# Side-chain changes in a nanobody designed against the acetolactate synthase small subunit

The target is the small subunit of an Actinomycetes acetolactate synthase, or possibly one domain of it.

Target sequence: MTRHSLSLLLRNEPGALARIVVLFSSRGVDVESLSLAPVERGDLSRLDVVVDLQAGRTVVQLIKQLGRVVDVKNVVDRTHDEALELGA

Starting nanobody (VHH) sequence: EVQLVESGGGLVQPGRSLTLSCAASGFNSEYYLWGWYRQAPGKQRELVAAIFEHIEIYADSVKGRFTISRDNAKNSIYLQMNSLRPEDTALYYCARFDLNSEGPATFVWGQGTQVTVSS

In silico complex, binder last:
């Protein structure tokens, strides 16, 4: 398994969160943690997620799938940001 | 049709604990997201905590202080709220989002239970 940190920007709509959780479950994505925080725009929230992907699965494919979810505005792979913090 | 009934709200001092309960009645879907949302006056409704199967979701502001749990035998979820702060003051709603329908996704909301944290 490989660990990845993702940040999603989504509309403050319970259906958006529900669709994301179902996508993780249906794709066999092992979720280690999830947290949701509002952004300055009151209609948006940032969902921070840490996932473990089975061997042979790519985070690029997962990001593409997440980006097609209704009310998801952006998906960012933060895994490299965590690795770069080691140099600080 | 599913109905949700909340209980457990009240007035407490900062640093104290409360447990909210939400029981569902009626027909149940097999796949649903079930959780707690809150709304303070003049603010938008926000997620507090939710559960789907084994996955638990928490707002950053409550992570480490609140714990959601589910009892399938009682068809209920609970929110254990520890180390309460004045900013946790809000009307707390139980909500369930059913994902098995072939049509548009549906929400069921409770009436809400007031939590007030004040010294």
């Amino acid at each position: 398994m490989t660990r990845h940190s993702l940040s999603l920007l989504l509309r403050n709509e319970p259906g958006a969160l529900a669709r994301i959780v179902v996508l993780f479950s249906s794709r066999g994505v092992d979720v280690e943690s999830l947290s949701l925080a509002p952004v300055e725009r009151g209609d948006l929230s940032r969902l921070d997620v840490v996932v473990d992907l089975q061997a042979g699965r790519t985070v690029v494919q997962l990001i593409k799938q997440l980006g097609r979810v209704v009310d998801v505005k952006n998906v960012v792979d933060r895994t490299h940001d965590e690795a770069l913090e080691l140099g600080a | 049709e599913v109905q949700l009934v909340e209980s457990g709200g009240g007035l407490v001092q900062p640093g104290r604990s409360l447990t909210l309960s939400c029981a569902a009645s009626g027909f149940n879907s097999e796949y649903y997201l079930w959780g707690w949302y809150r709304q303070a006056p003049g603010k938008q409704r926000e997620l507090v905590a939710a559960i789907f199967e084994h996955i638990e979701i928490y707002a950053d502001s409550v992570k480490g202080r609140f714990t959601i749990s589910r009892d399938n035998a009682k068809n209920s979820i609970y929110l254990q709220m520890n180390s309460l702060r004045p900013e946790d003051t809000a009307l707390y709603y139980c909500a369930r989002f059913d994902l098995n329908s072939e049509g548009p996704a549906t929400f069921v909301w409770g009436q809400g239970t007031q939590v007030t944290v004040s010294s």

The site joins a helical face of the target, from P14 to S25, with a strand from S33 to A37. In the starting binder, CDR1 and CDR3 meet the helix, CDR2 spans helix and strand, and Y58 and D60 form backbone hydrogen bonds with target L36. Numbering is sequential along each chain and follows no antibody scheme.

All structures and binding outcomes are computational estimates, and none has been measured. Each round is compared with the baseline, the best design up to that point.

## Round 1: L33F and I57V

The binder receives L33F and I57V, and the predicted outcome is a decline in binding. In the baseline, L33 in CDR1 rests on target L17 and A18, while I57 in CDR2 meets target L17, V21 and L34. The variant has no reliable modelled placement. A phenyl ring may crowd the helix, but neither change can be singled out, and both are dropped.

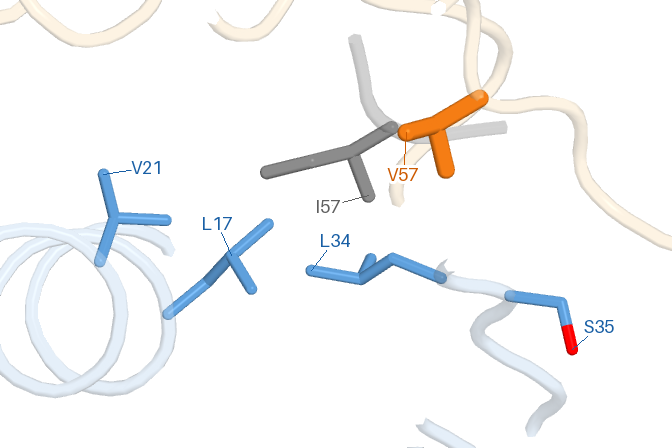
I57V beside target L17, V21, L34 and S35, with the old side chain gray, the new one orange and target residues blue. Only one of the repeated predictions is pictured each time, with dashes for its possible hydrogen bonds; some don't hold up in repeat predictions, and the text doesn't count them.

## Round 2: F97I and F107Y

The variant carrying F97I and F107Y in CDR3 is predicted to be strongly stabilizing for binding. Binder F97 lies against target G15 and A18, whereas the smaller, branched isoleucine meets P14 and A18. Y107 keeps a ring against target P14 and adds a hydrogen bond to the G15 backbone.

Elsewhere, binder L33 gains target V21, I55 gains target S25 and L99 gains target R19, which suggests a closer fit along the helix. The credit belongs to the pair, and both changes enter the baseline.

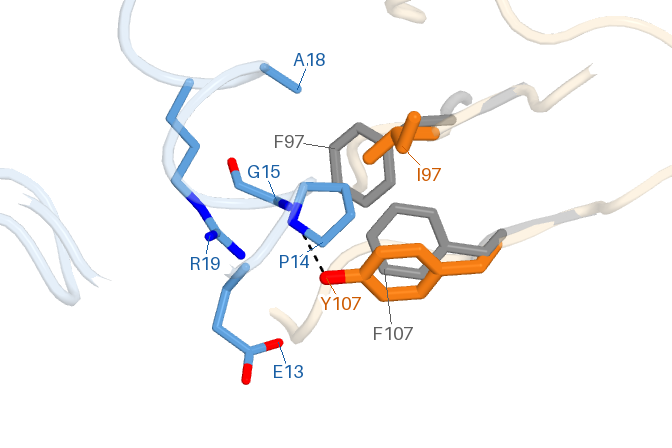
F97I and F107Y beside target E13, P14, G15, A18 and R19.

## Round 3: W34M and L99A

W34M and L99A in the binder weaken predicted binding to the target. Position 34 in CDR1 makes no lasting target contact with either side chain. In CDR3, alanine at 99 still meets target A18 and R19 but falls short of V22. Binder L33 also loses target L17 and V21, and I55 loses target S25. Reduced helix coverage is a plausible cause, although W34M could disturb the nanobody's own packing. The baseline stands.

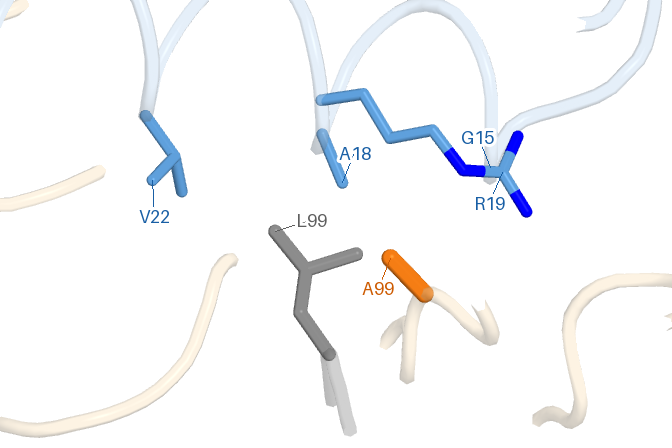
L99A beside target G15, A18, R19 and V22.

## Round 4: Y58H and A59L

Against this target, Y58H and A59L in CDR2 have essentially no predicted effect. H58 keeps the backbone hydrogen bond to target L36 and adds one to L34, consistent with a pairing that depends little on the side chain. Binder position 59 only grazes the target as either residue. Some packing on target A18, R19 and V21 is lost, perhaps offsetting the new bond. Neither change is retained.

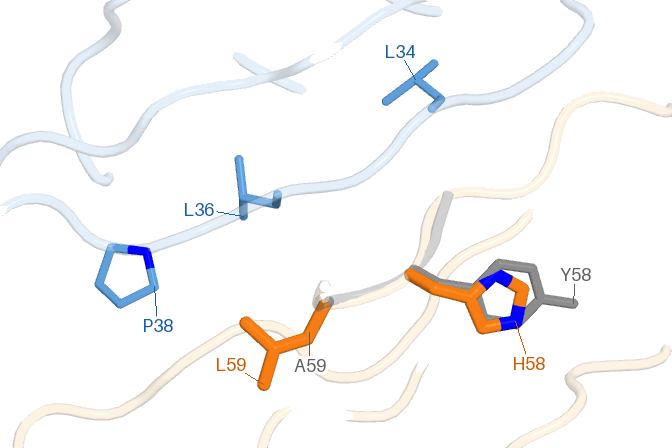
Y58H and A59L beside target L34, L36 and P38.

## Round 5: I55N and I97L

With I55N and I97L, the computed outcome is a large decline in binding. Baseline I55 in CDR2 covers a mostly nonpolar patch formed by target V21, F24, S25 and V31, and I97 sits on target P14 and A18. The variant cannot be placed with confidence. Burying an asparagine amide in that patch is probably costly, though leucine's different branching may also matter. Both changes are discarded.

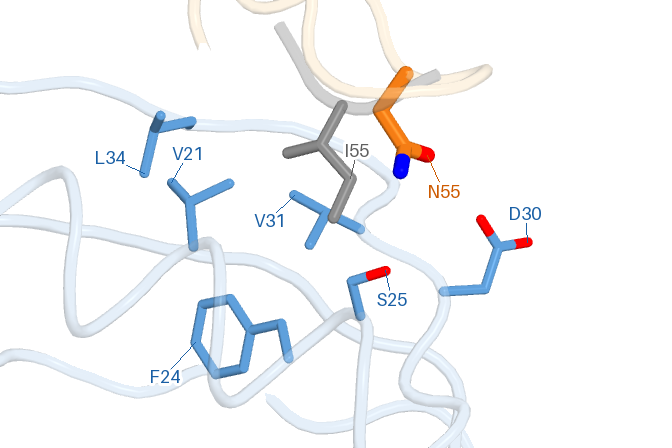
I55N beside target V21, F24, S25 and V31.

## Round 6: I97M and L99D

The I97M and L99D variant is predicted to be strongly destabilizing for binding. The baseline residues together cover target P14, A18, R19 and V22, and no dependable complex emerges once they are replaced. Aspartate could in principle pair with target R19, but it also brings a charge next to nonpolar A18 and V22. That cost may dominate, with the flexible methionine a possible contributor. The baseline is kept.

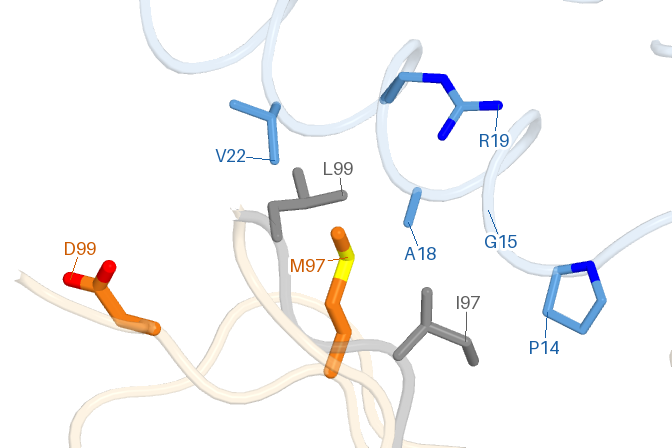
I97M and L99D beside target P14, A18, R19 and V22.

## Round 7: F52V and I55Y

F52V and I55Y in CDR2 weaken modelled binding. Binder F52 spans target V21, V22 and S25, while valine reaches only V21. Y55 keeps target V21 and V31 but exchanges F24 and S25 for L34. Although binder Y32 picks up target V22, binder L33 and L47 lose helix contacts. Moving the aromatic bulk from 52 to 55 appears to fit the helix less well, and the pair is not adopted.

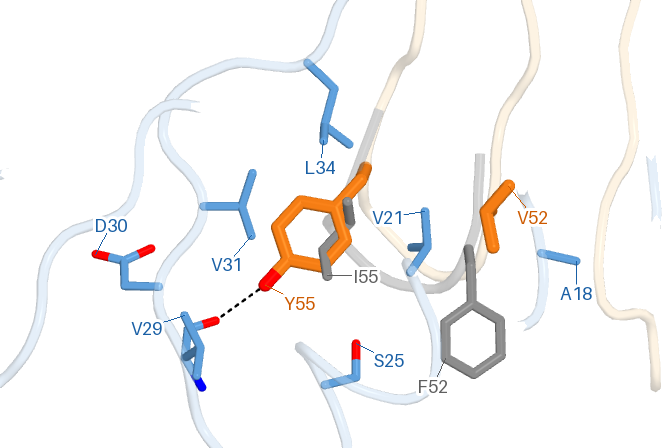
F52V and I55Y beside target V21, S25, V31 and L34.

## Round 8: L99D and Y107F

L99D with Y107F is computed to be highly unfavorable. Aspartate replaces a leucine that lies on target A18, R19 and V22, and phenylalanine lacks the hydroxyl that probably supplies the bond to target G15. The variant's binding geometry is unresolved. L99D is shared with round 6, making the charge the leading suspect, although it is not tested alone. Neither change goes forward.

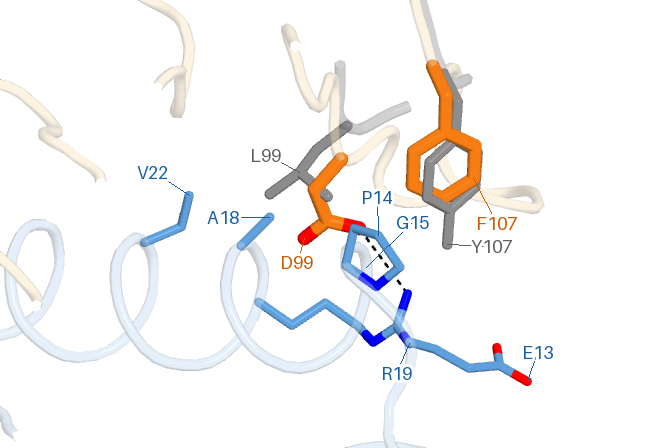
L99D and Y107F beside target P14, G15, A18, R19 and V22.

## Round 9: I57V and G103W

The binder receives I57V and G103W, and predicted binding declines sharply. Baseline I57 contacts target L17 and L34, while G103 in CDR3 has no persistent target contact. No trustworthy placement is available to explain the loss. Glycine permits backbone angles that other residues disfavor, so a bulky tryptophan may distort the loop. The baseline is unchanged.

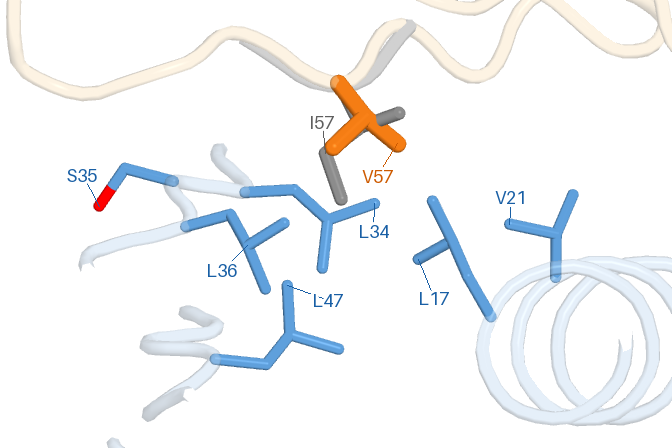
I57V beside target L17, V21, L34 and L36.

## Round 10: I57V and L99V

The combination of I57V and L99V is predicted to be stabilizing for binding. Each side chain loses a carbon but keeps its partners, with V57 on target L17 and L34 and V99 on target A18, R19 and V22. The contacts therefore do not explain the gain. Compact valines may fill these spaces with less strain, but their separate contributions are unknown. Both join the baseline.

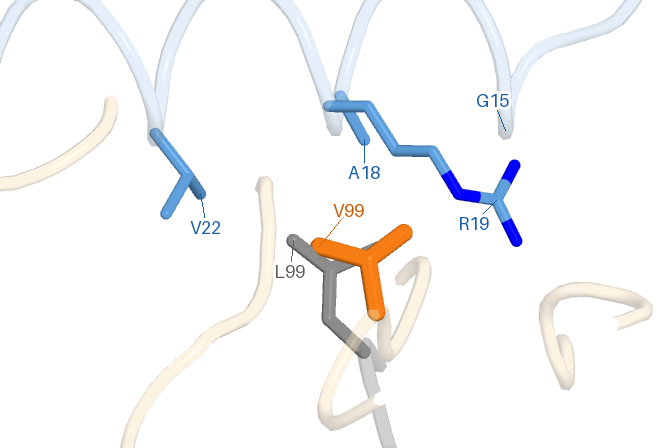
L99V beside target G15, A18, R19 and V22.

## Round 11: E53R and V57I

E53R and V57I in CDR2 greatly weaken predicted binding. Arginine preserves the hydrogen bond from binder position 53 to target S25, and isoleucine adds a contact with target V21. However, binder I55 loses target F24 and S25, and G103 loses a backbone hydrogen bond that it makes to target R19 in the current baseline. The larger side chains may shift the binder on the helix. Both are rejected.

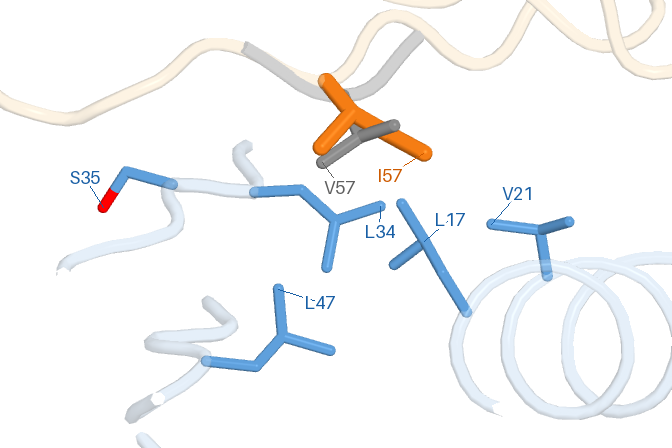
V57I beside target L17, V21, L34 and S35.

## Round 12: E53R and V99A

E53R with V99A is unfavorable in the prediction. R53 again bonds to target S25, but A99 only brushes target A18 and V22 and no longer rests on R19. Binder Y31 loses target V22, and binder L33 and I55 lose target V21. As in round 3, alanine may be too small to support the helix contact, although the arginine could share responsibility. The baseline holds.

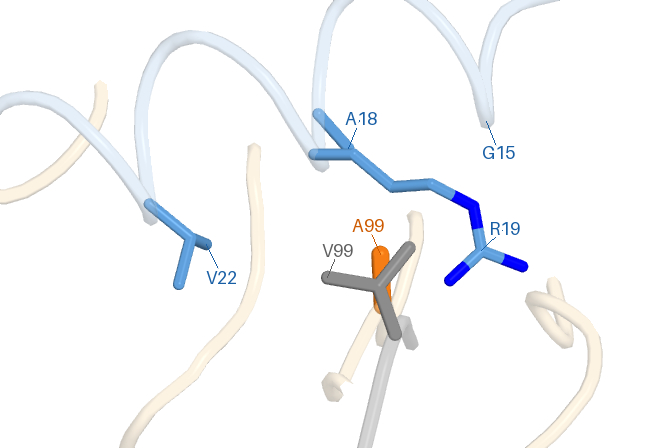
V99A beside target G15, A18, R19 and V22.

## Round 13: E56K and V57I

When E56K and V57I are introduced, the expected outcome is a large decline in binding. Binder position 56 in CDR2 only skims target L34 with either charge, and I57 again adds target V21. These contacts do not account for the loss. The charge reversal or the extra bulk could be responsible, and neither change is kept.

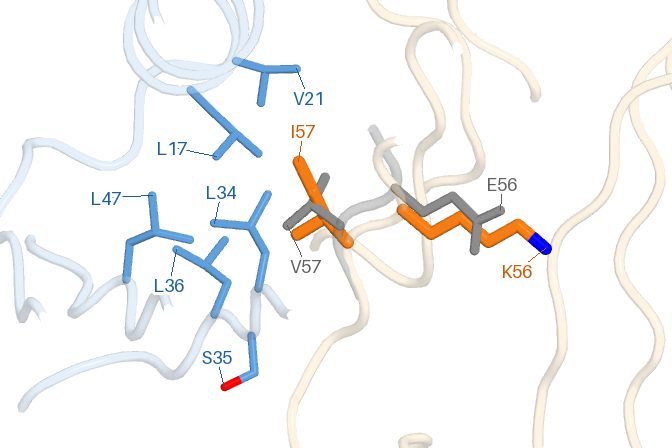
V57I and E56K beside target L17, V21, L34 and S35.

## Round 14: V57I and E102L

The V57I and E102L variant is computed to be destabilizing for binding. I57 keeps target L17 and L34 and also reaches target L47. Binder position 102 in CDR3 forms no stable target contact before or after. Isoleucine at 57 has now accompanied a decline with three different partner changes, which suggests that valine suits this baseline better despite touching less of the target. The baseline remains in place.

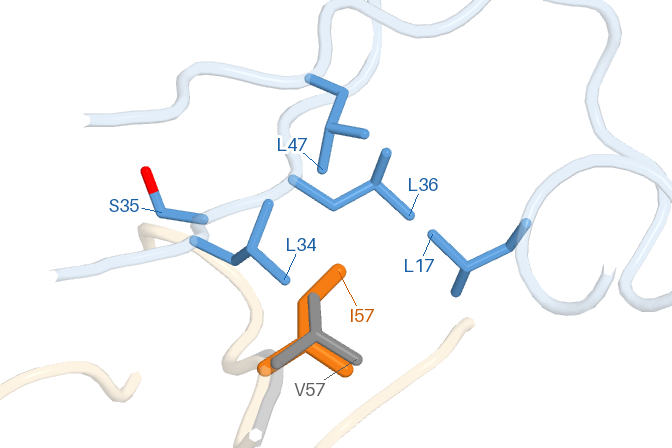
V57I beside target L17, L34, L36 and L47.

## Round 15: E53S and I55V

E53S and I55V in the binder leave predicted binding about as it is. Serine gives up the hydrogen bond to target S25, and V55 loses target F24 while retaining V21, S25 and V31. Binder D60 gains a hydrogen bond to target S35, which may compensate. A smaller aliphatic residue thus seems tolerable at 55, but the pair is not carried forward.

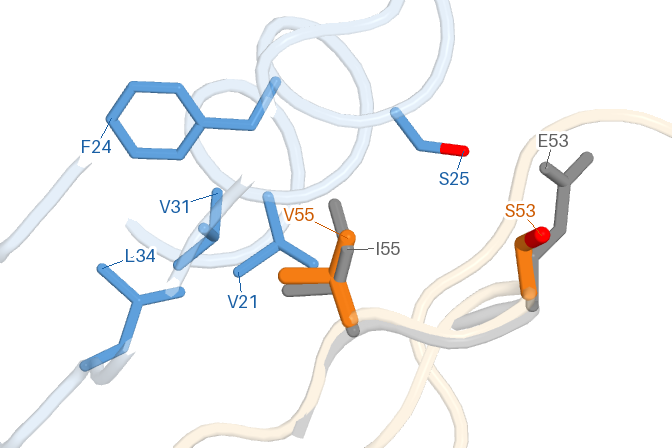
I55V and E53S beside target V21, F24, S25 and V31.

## Round 16: E56K and V99A

Against this target, E56K with V99A is predicted to be unfavorable. K56 stays at the fringe of target L34. A99 keeps target A18 and R19 but loses V22, as does binder Y31. Every variant with alanine at 99 loosens the contact with target V22, a likely reason for the decline, though a role for lysine is not excluded. Both changes are dropped.

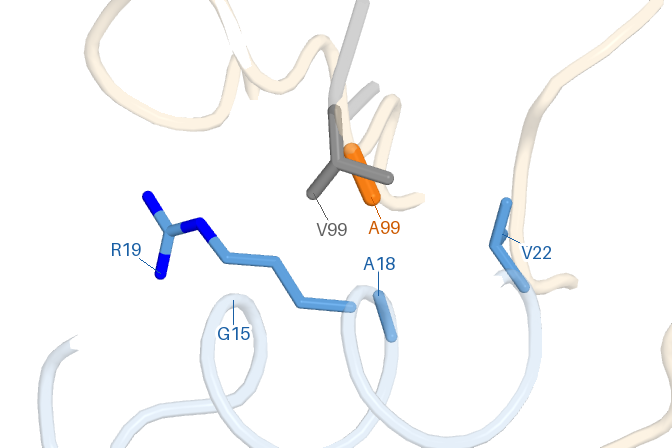
V99A beside target G15, A18, R19 and V22.

## The design carrying I57V, F97I, L99V and F107Y

The best design overall comes from round 10 and combines I57V and L99V with F97I and F107Y from round 2. Its predicted binding is far better than that of the starting nanobody, and confidence in the modelled interface is moderate.

Final sequence: EVQLVESGGGLVQPGRSLTLSCAASGFNSEYYLWGWYRQAPGKQRELVAAIFEHIEVYADSVKGRFTISRDNAKNSIYLQMNSLRPEDTALYYCARIDVNSEGPATYVWGQGTQVTVSS

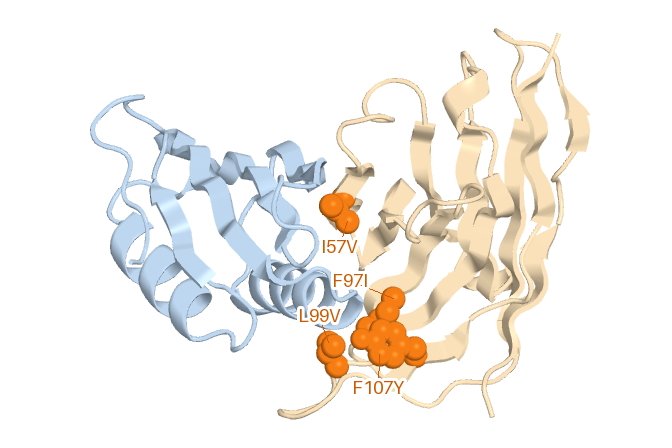
The whole final complex, with the target pale blue, the binder pale orange and side chains that differ from the start shown as orange spheres.

## What the predictions favor at this site

The predictions favor a closely fitted nonpolar surface along the target helix. In CDR3, this means isoleucine at 97 over target P14 and A18, valine at 99 reaching target V22, and tyrosine at 107 on target P14. The tyrosine's hydrogen bond to target G15 is not evident in the final model, so its importance is uncertain. Binder L33 and F52 and an aliphatic residue at 55 extend the cover around target V21, while framework Y37 and W109 also meet target P14.

Toward the strand, the favored arrangement has a compact valine at binder position 57 against target L17 and L34, with binder L47 on target L17 and L36. Binder positions 58 and 60 pair with the strand through their backbones, and either tyrosine or histidine serves at 58.

The predictions argue against aspartate or alanine at 99, asparagine at 55, moving the ring from 52 to 55, and restoring isoleucine at 57 alongside V99. Large aromatics at 33 or 103 and positive charges at 53 or 56 also appear only in poorer variants. Because all changes come in pairs, these preferences are inferences. Together they point to nonpolar side chains just large enough to cover the helix, since additional contacts alone do not ensure better predicted binding.